The binder covered a surface of a GYD domain-containing protein from Chloroflexota where a helix, neighbouring strands and loops presented hydrophobic side chains among charged ones.

Target sequence: MGFYMIQGRLSKEAFKAMASSDTDRREVVGKMLEQINGKLHGYYFAFGGNDIVAIIEGPDNVSVASVAIAVGSSGTVQNITTTPLLSYEEGIEAIRGANSVTYTPPGQ

Starting minibinder, 75 residues: GRRLSPEELKERLREEDEEIAPKNPAVRRIFEEAVDREFSPREVIRRMREAGFKPQAAIAYALIFFRIRDEALSQ

Predicted structure:
Amino acid sequence: MGFYMIQGRLSKEAFKAMASSDTDRREVVGKMLEQINGKLHGYYFAFGGNDIVAIIEGPDNVSVASVAIAVGSSGTVQNITTTPLLSYEEGIEAIRGANSVTYTPPGQ
Amino acid sequence: GRRLSPEELKERLREEDEEIAPKNPAVRRIFEEAVDREFSPREVIRRMREAGFKPQAAIAYALIFFRIRDEALSQ
């Protein structure tokens, strides 16, 4: 299982639906994620280049990509980006592992 | 690209309000105040909620406002 940040931009049609609906999108997204044995951990509105940010958990990259493709194919959420995340503990492990990796920068 | 004047931005916002939401004097008023007083997202949402809009509608209008303003500033 891994964590992912999903970002997207709402279409005009999605804004209209959102403004006129009482549907809790967190429940809809949560049920969709259950189809891939995933889980919704956070759902946020953002006031910048993207309109929504979701923090999700999924079993693997392919399963999470399938959800992103399905959502993007609907046309209601556009310019979707999917960013794998590391926990703090995973990040510390990666930093520790970096001590054993040799990298030759360009021009050296 | 040319930046929109406050009046041009207000006209653009009226067009989007009519396209996306029913004509509502409160939305138009809040959008125009948001242009003039440079409201934050929280302030736009608060004003929409005070006007009687449900939470999802208040958030939707705030998202629309900042998208249009940011597009206008980037032109």

The binder's fourth helix supplied most of the contacts, while Glu16 and Glu19 in its first helix formed salt bridges with target Lys12. All structures were computed, and each outcome came from comparing predicted interfaces, with nothing measured. Residues below are the binder's unless marked as the target's.

## Trial 1: Position 67

The replacement p.Arg67Asp was predicted to strengthen binding. In the fourth helix, Arg67 had paired with target Asp51, touched target Phe15 and hydrogen-bonded to the backbone of target Leu10, but lay near the positive target Arg9. Aspartate paired with that arginine instead, which may have outweighed the lost contacts and its own proximity to target Asp51. This became the working design.

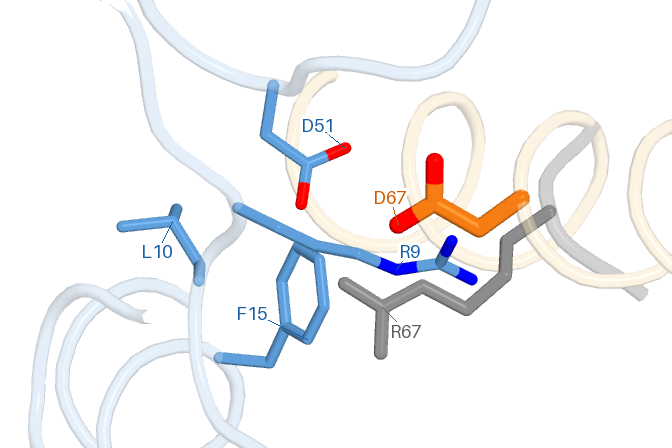
Close-up of p.Arg67Asp, with the old side chain gray, the new one orange, and target Arg9, Leu10, Phe15 and Asp51 blue. Here and below, any dashes link polar atoms that lie close in one sampled model; a bond that most other predictions lack is treated as absent in the text.

## Trial 2: Position 60

With p.Ala60Gly, the design came out behind in the prediction. Alanine had rested against target Met18 and Ala19; glycine hardly reached the target, and Ile59 lost target Met18 too. Losing the methyl group probably loosened both the packing and the fourth helix, so alanine stayed.

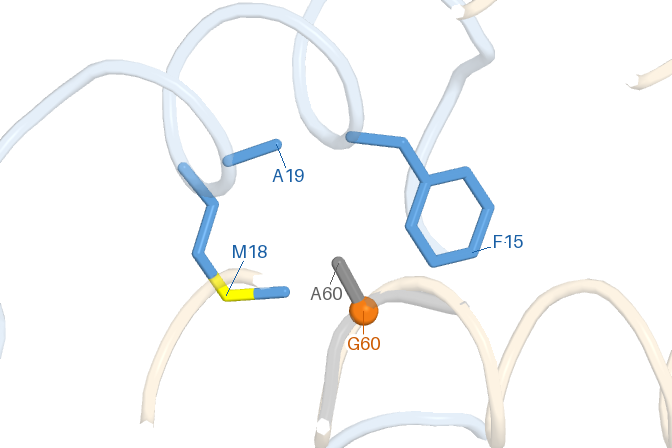
Shown is p.Ala60Gly beside target Phe15, Met18 and Ala19.

## Trial 3: Positions 54, 56, 67 and 70

Together, p.Lys54Ile, p.Gln56Ser, p.Asp67Arg and p.Asp70Trp made the design more likely to bind, by the model. Loop residue 54 traded a salt bridge with target Asp22 for packing against target Ser21. Ser56 kept glutamine's hydrogen bonds to the target backbone and added bonds to target Asp22. Arg67 recovered its earlier partners, and Trp70 lay against target Gly48 and Gly49. All four entered the working design, though this trial could not apportion the credit.

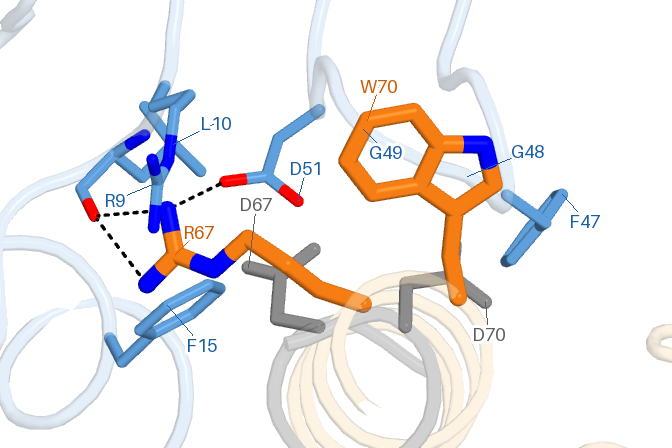
The replacements p.Asp67Arg and p.Asp70Trp appear with target Arg9, Phe15, Gly48, Gly49 and Asp51.

## Trial 4: Position 70

The reversal p.Trp70Asp was predicted to weaken binding. Aspartate only grazed the target loop that tryptophan had covered, and Arg67 lost its packing against target Asp51. Glycines leave their backbone accessible, which plausibly suited a broad, flat ring. Trp70 was retained.

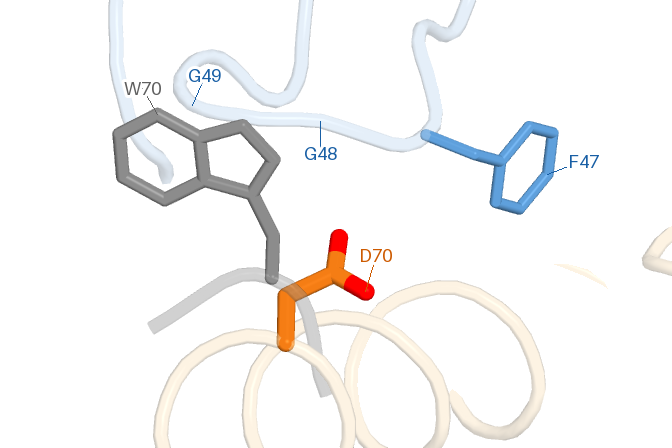
Close-up of p.Trp70Asp with target Phe47, Gly48 and Gly49.

## Trial 5: Position 64

The variant p.Ile64Val came out about level in the prediction. Either side chain reached from the fourth helix to target Phe15, suggesting that this contact could spare one carbon. Ile54 also gained contact with target Asp22, but the working design kept Ile64.

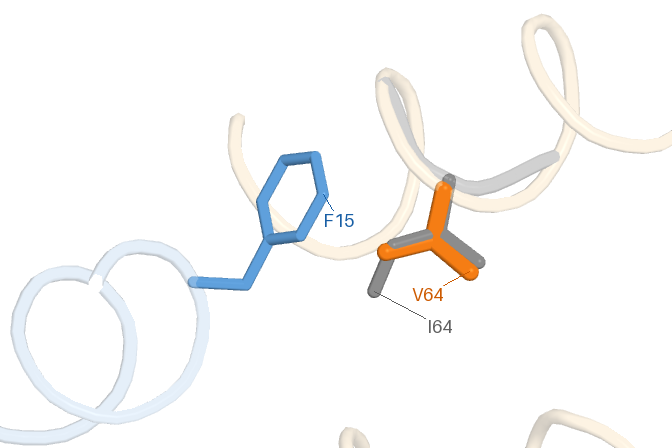
Target Phe15 is drawn beside p.Ile64Val.

## Trial 6: Position 59

By the model, p.Ile59Asp left the design far less likely to bind. Ile59, in the fourth helix, had nestled against target Met18 and Phe45. The variant could not be placed reliably, so its contacts were unknown, but burying a charge against those nonpolar groups would probably be costly. Isoleucine stayed.

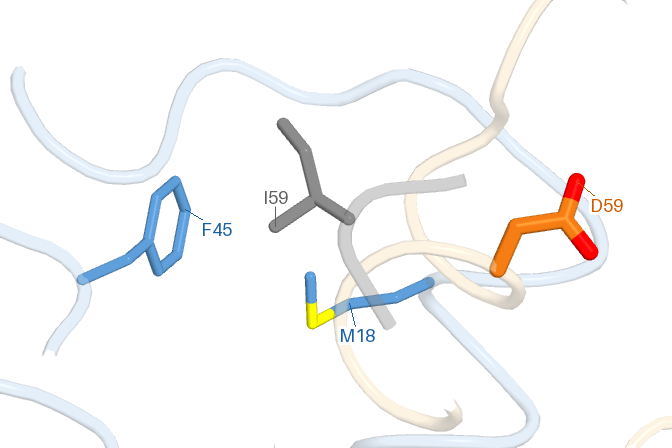
The p.Ile59Asp variant is overlaid on the earlier design's pose, near target Met18 and Phe45.

## Trial 7: Position 66

The replacement p.Phe66Met was predicted to weaken binding greatly, and was dropped. Methionine still reached target Phe47 from the fourth helix, but Ala62 lost that contact and Arg67 no longer packed against target Asp51. A flexible chain apparently substituted poorly for one aromatic ring meeting another.

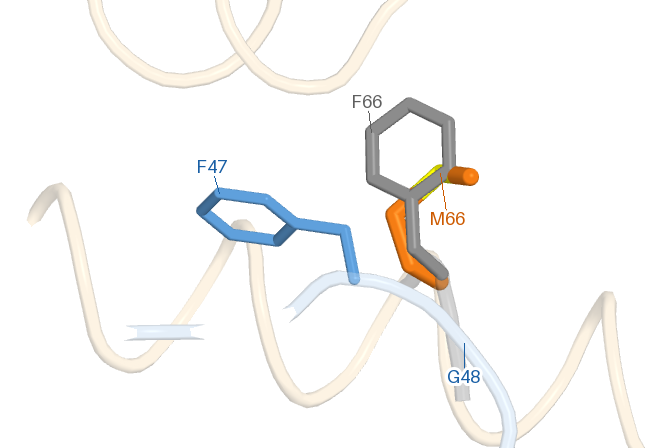
Shown is p.Phe66Met with target Phe47 and Gly48.

## Trial 8: Positions 17, 20, 53 and 73

The combination of p.Asp17Gln, p.Ile20Val, p.Phe53Leu and p.Leu73Arg came out ahead in the prediction and became the working design. Of these positions, only 20, in the first helix, steadily touched the target: it kept target Lys12 and exchanged target Phe15 for target Lys16. Glu16 gained a salt bridge and Glu19 a packing contact with target Lys12, while Ile54 reached target Asp22. The first helix may have settled better, but no replacement was tested alone.

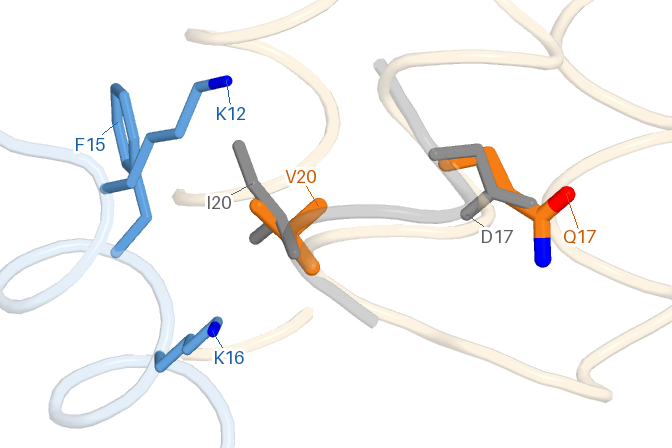
Close-up of p.Ile20Val and p.Asp17Gln with target Lys12, Phe15 and Lys16.

## Trial 9: Position 56

With p.Ser56Trp, the design fell far behind in the prediction. Near the start of the fourth helix, serine had hydrogen-bonded to target Met18, Ser21 and Asp22. Tryptophan touched these and target Phe45 but made none of those bonds, and its bulk probably explained why Ile54 and Pro55 lost contacts nearby. Serine was kept.

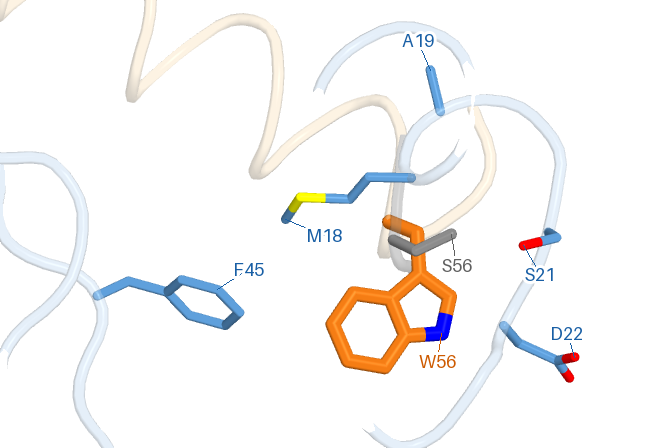
Target Met18, Ser21, Asp22 and Phe45 are drawn with p.Ser56Trp.

## Trial 10: Positions 16, 19, 57 and 67

A variant carrying p.Glu16Ile, p.Glu19Asp, p.Ala57Ile and p.Arg67Phe was much less likely to bind, by the model, and was discarded. No dependable arrangement of the complex emerged. The replacements removed or shortened the salt-bridge partners of target Lys12 and Asp51 and added bulk against target Ala19; any of these could have contributed.

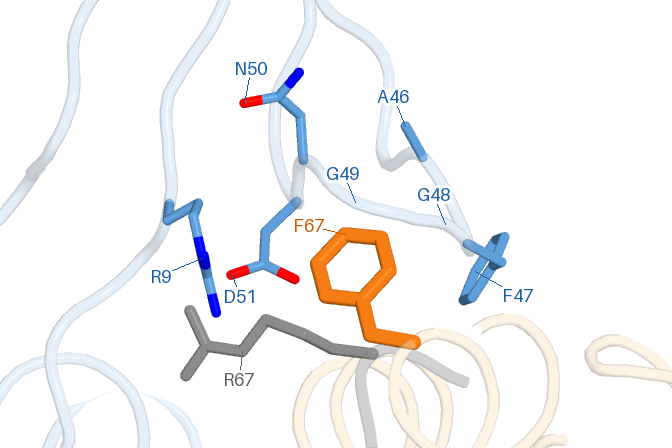
Here p.Arg67Phe appears with target Arg9, Phe47 and Asp51, the variant superimposed on the earlier design's pose.

## Trial 11: Position 56

The replacement p.Ser56Lys was predicted to weaken binding sharply. Lysine might have paired with target Asp22, but instead bonded to the backbone of target Ser21 and Thr23. Residues 54 to 56 all lost their contacts with target Asp22, suggesting that a long side chain disturbed the fit serine allowed. The working design was unchanged.

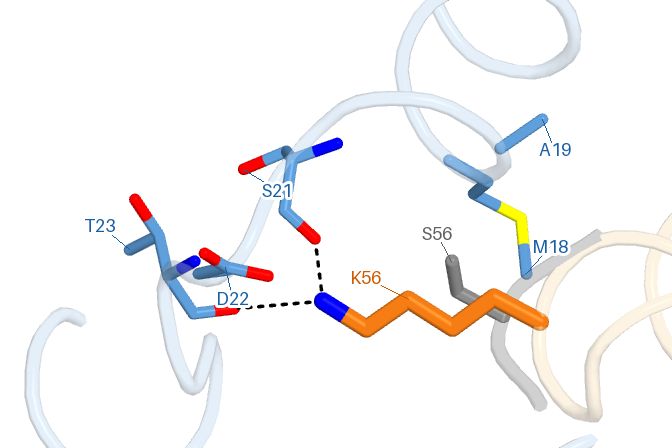
Close-up of p.Ser56Lys with target Met18, Ser21, Asp22 and Thr23.

## Trial 12: Positions 41, 45, 54 and 64

Combining p.Pro41Val, p.Ile45Leu, p.Ile54Leu and p.Ile64Leu put the design behind in the prediction, and none was kept. In the third helix, Val41 preserved contact with target Phe47, while Leu45 made no lasting contact. Leu64 still met target Phe15. Leu54, however, only brushed the region where isoleucine had packed against target Ser20, Ser21 and Asp22, a plausible cause that was not isolated.

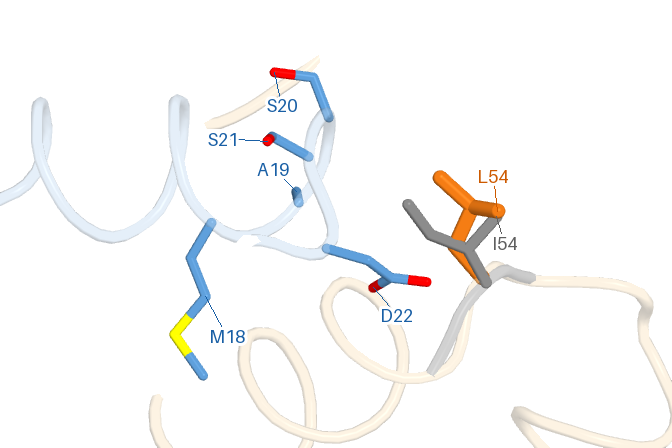
Shown is p.Ile54Leu beside target Met18 through Asp22.

## Trial 13: Position 57

By the model, p.Ala57Met made binding far less likely. Both residues touched target Ala19, but with methionine, Ile54 lost target Ser21 and Asp22, and Pro55 also lost the latter. The longer side chain may have propped this end of the fourth helix away from the target. Alanine remained.

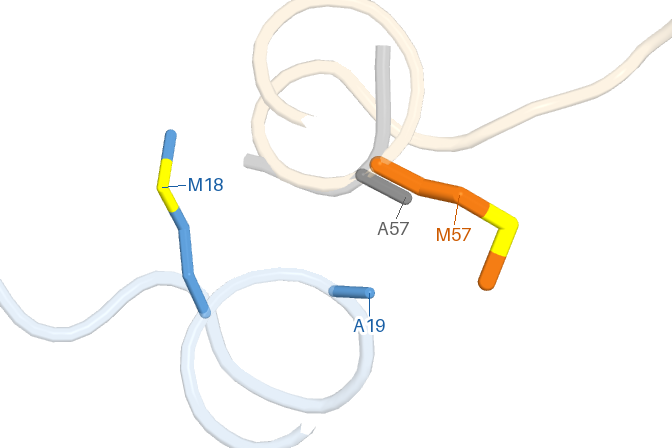
Target Met18 and Ala19 are drawn beside p.Ala57Met.

## Trial 14: Position 60

The variant p.Ala60Ile came out behind in the prediction and was set aside. Alanine had touched target Met18, and isoleucine added target Phe15 and Ala19, but Ile54 and Ser56 lost packing. Taken with the glycine result, this suggested a space best filled by a methyl group.

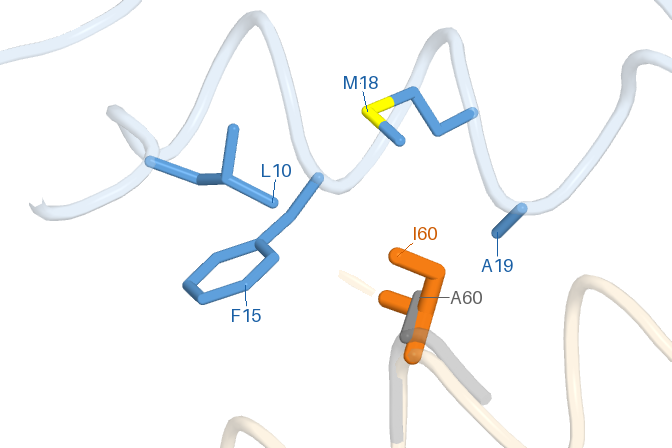
Close-up of p.Ala60Ile with target Leu10, Phe15, Met18 and Ala19.

## Trial 15: Position 64

Binding was predicted to weaken with p.Ile64Thr, so isoleucine stayed. Threonine scarcely reached isoleucine's partner, target Phe15, and Arg67 lost packing against target Asp51. Because the similarly sized valine had been tolerated, polarity seemed the likelier problem.

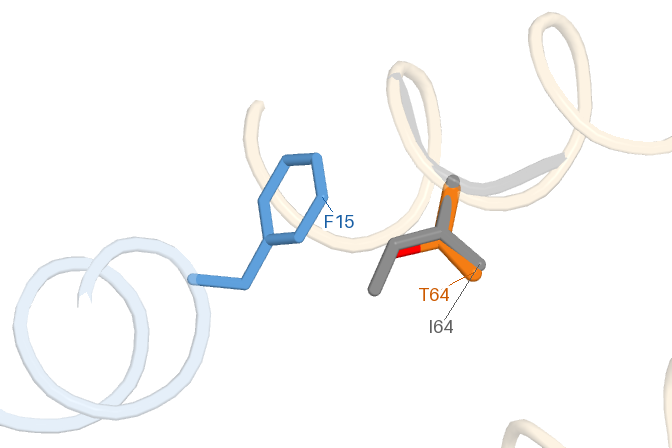
Shown is p.Ile64Thr next to target Phe15.

## Trial 16: Position 66

With p.Phe66Leu, the design came out far behind in the prediction. Leucine still met target Phe47, but Ala62 lost it, and contacts from Ile54 to target Asp22 and Tyr61 to target Ala19 disappeared. As with methionine, hydrophobicity without the ring seemed insufficient. Phe66 was retained.

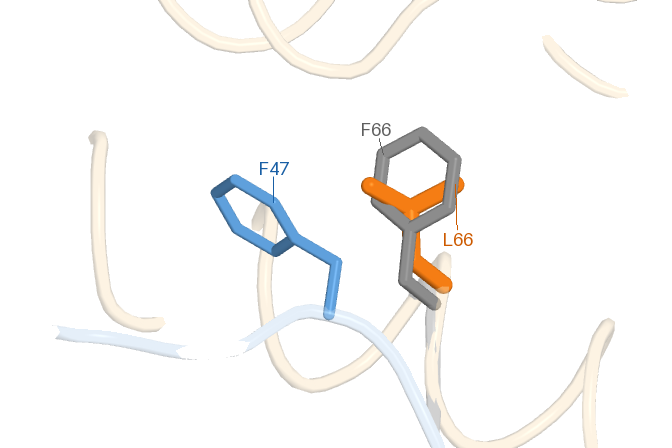
Target Phe47 is drawn with p.Phe66Leu.

## Trial 17: Positions 25, 39, 54 and 70

Jointly, p.Pro25Glu, p.Phe39Trp, p.Ile54Gly and p.Trp70Asp were predicted to weaken binding greatly, and were not carried forward. Positions 25 and 39 had no stable target contact before or after. Gly54 gave up the packing along target Ser20 to Asp22, and Asp70 that on target Gly48 and Gly49, probably loosening both ends of the fourth helix. Only p.Trp70Asp had been tested separately.

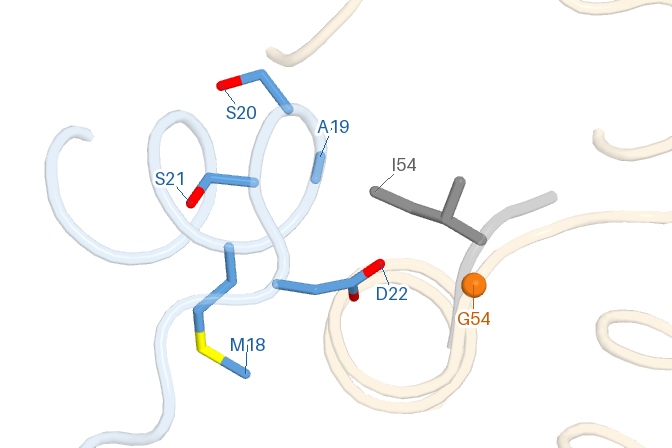
Close-up of p.Ile54Gly with target Met18 through Asp22.

## What the predictions favored

The best design overall was the working design from trial 8: GRRLSPEELKERLREEQEEVAPKNPAVRRIFEEAVDREFSPREVIRRMREAGLIPSAAIAYALIFFRIRWEARSQ

By the model, it was far more likely to bind than the start, and its interface was confidently predicted. It carried p.Asp17Gln, p.Ile20Val, p.Phe53Leu, p.Lys54Ile, p.Gln56Ser, p.Asp70Trp and p.Leu73Arg.

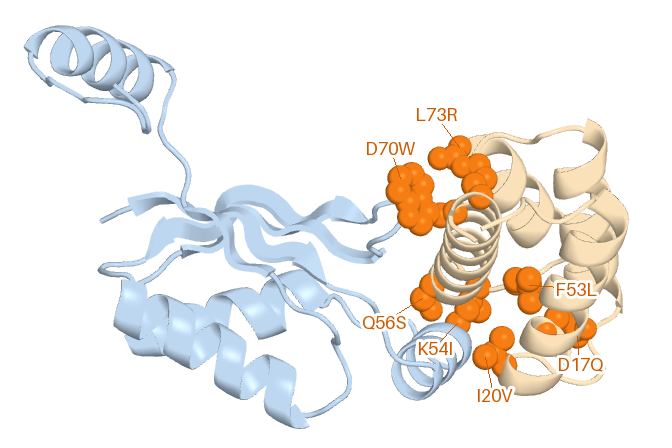
The whole final complex shows the target pale blue, the binder pale orange, and side chains differing from the start as orange spheres.

The predictions favored a hydrophobic face on the fourth helix: Ile59 against target Met18 and Phe45, isoleucine or valine at 64 against target Phe15, an aromatic Phe66 against target Phe47, and Trp70 over target Gly48 and Gly49. Leu63 sat amid this patch but was never varied. Small residues were preferred near the helix's start, with alanine at 57 and 60 and a hydrogen-bonding serine at 56, alongside Ile54 on the target's loop.

At the edges, the favored design paired Glu16 and Glu19 with target Lys12, Glu71 with target Arg9, and Arg67 with target Asp51, although aspartate at 67 came out ahead in the only isolated comparison. The predictions argued against aspartate at 59 or 70, threonine at 64, glycine at 60 and losing the ring at 66. They also disfavored bulk at 56, 57 or 60, where larger side chains touched the target while their neighbours lost contact.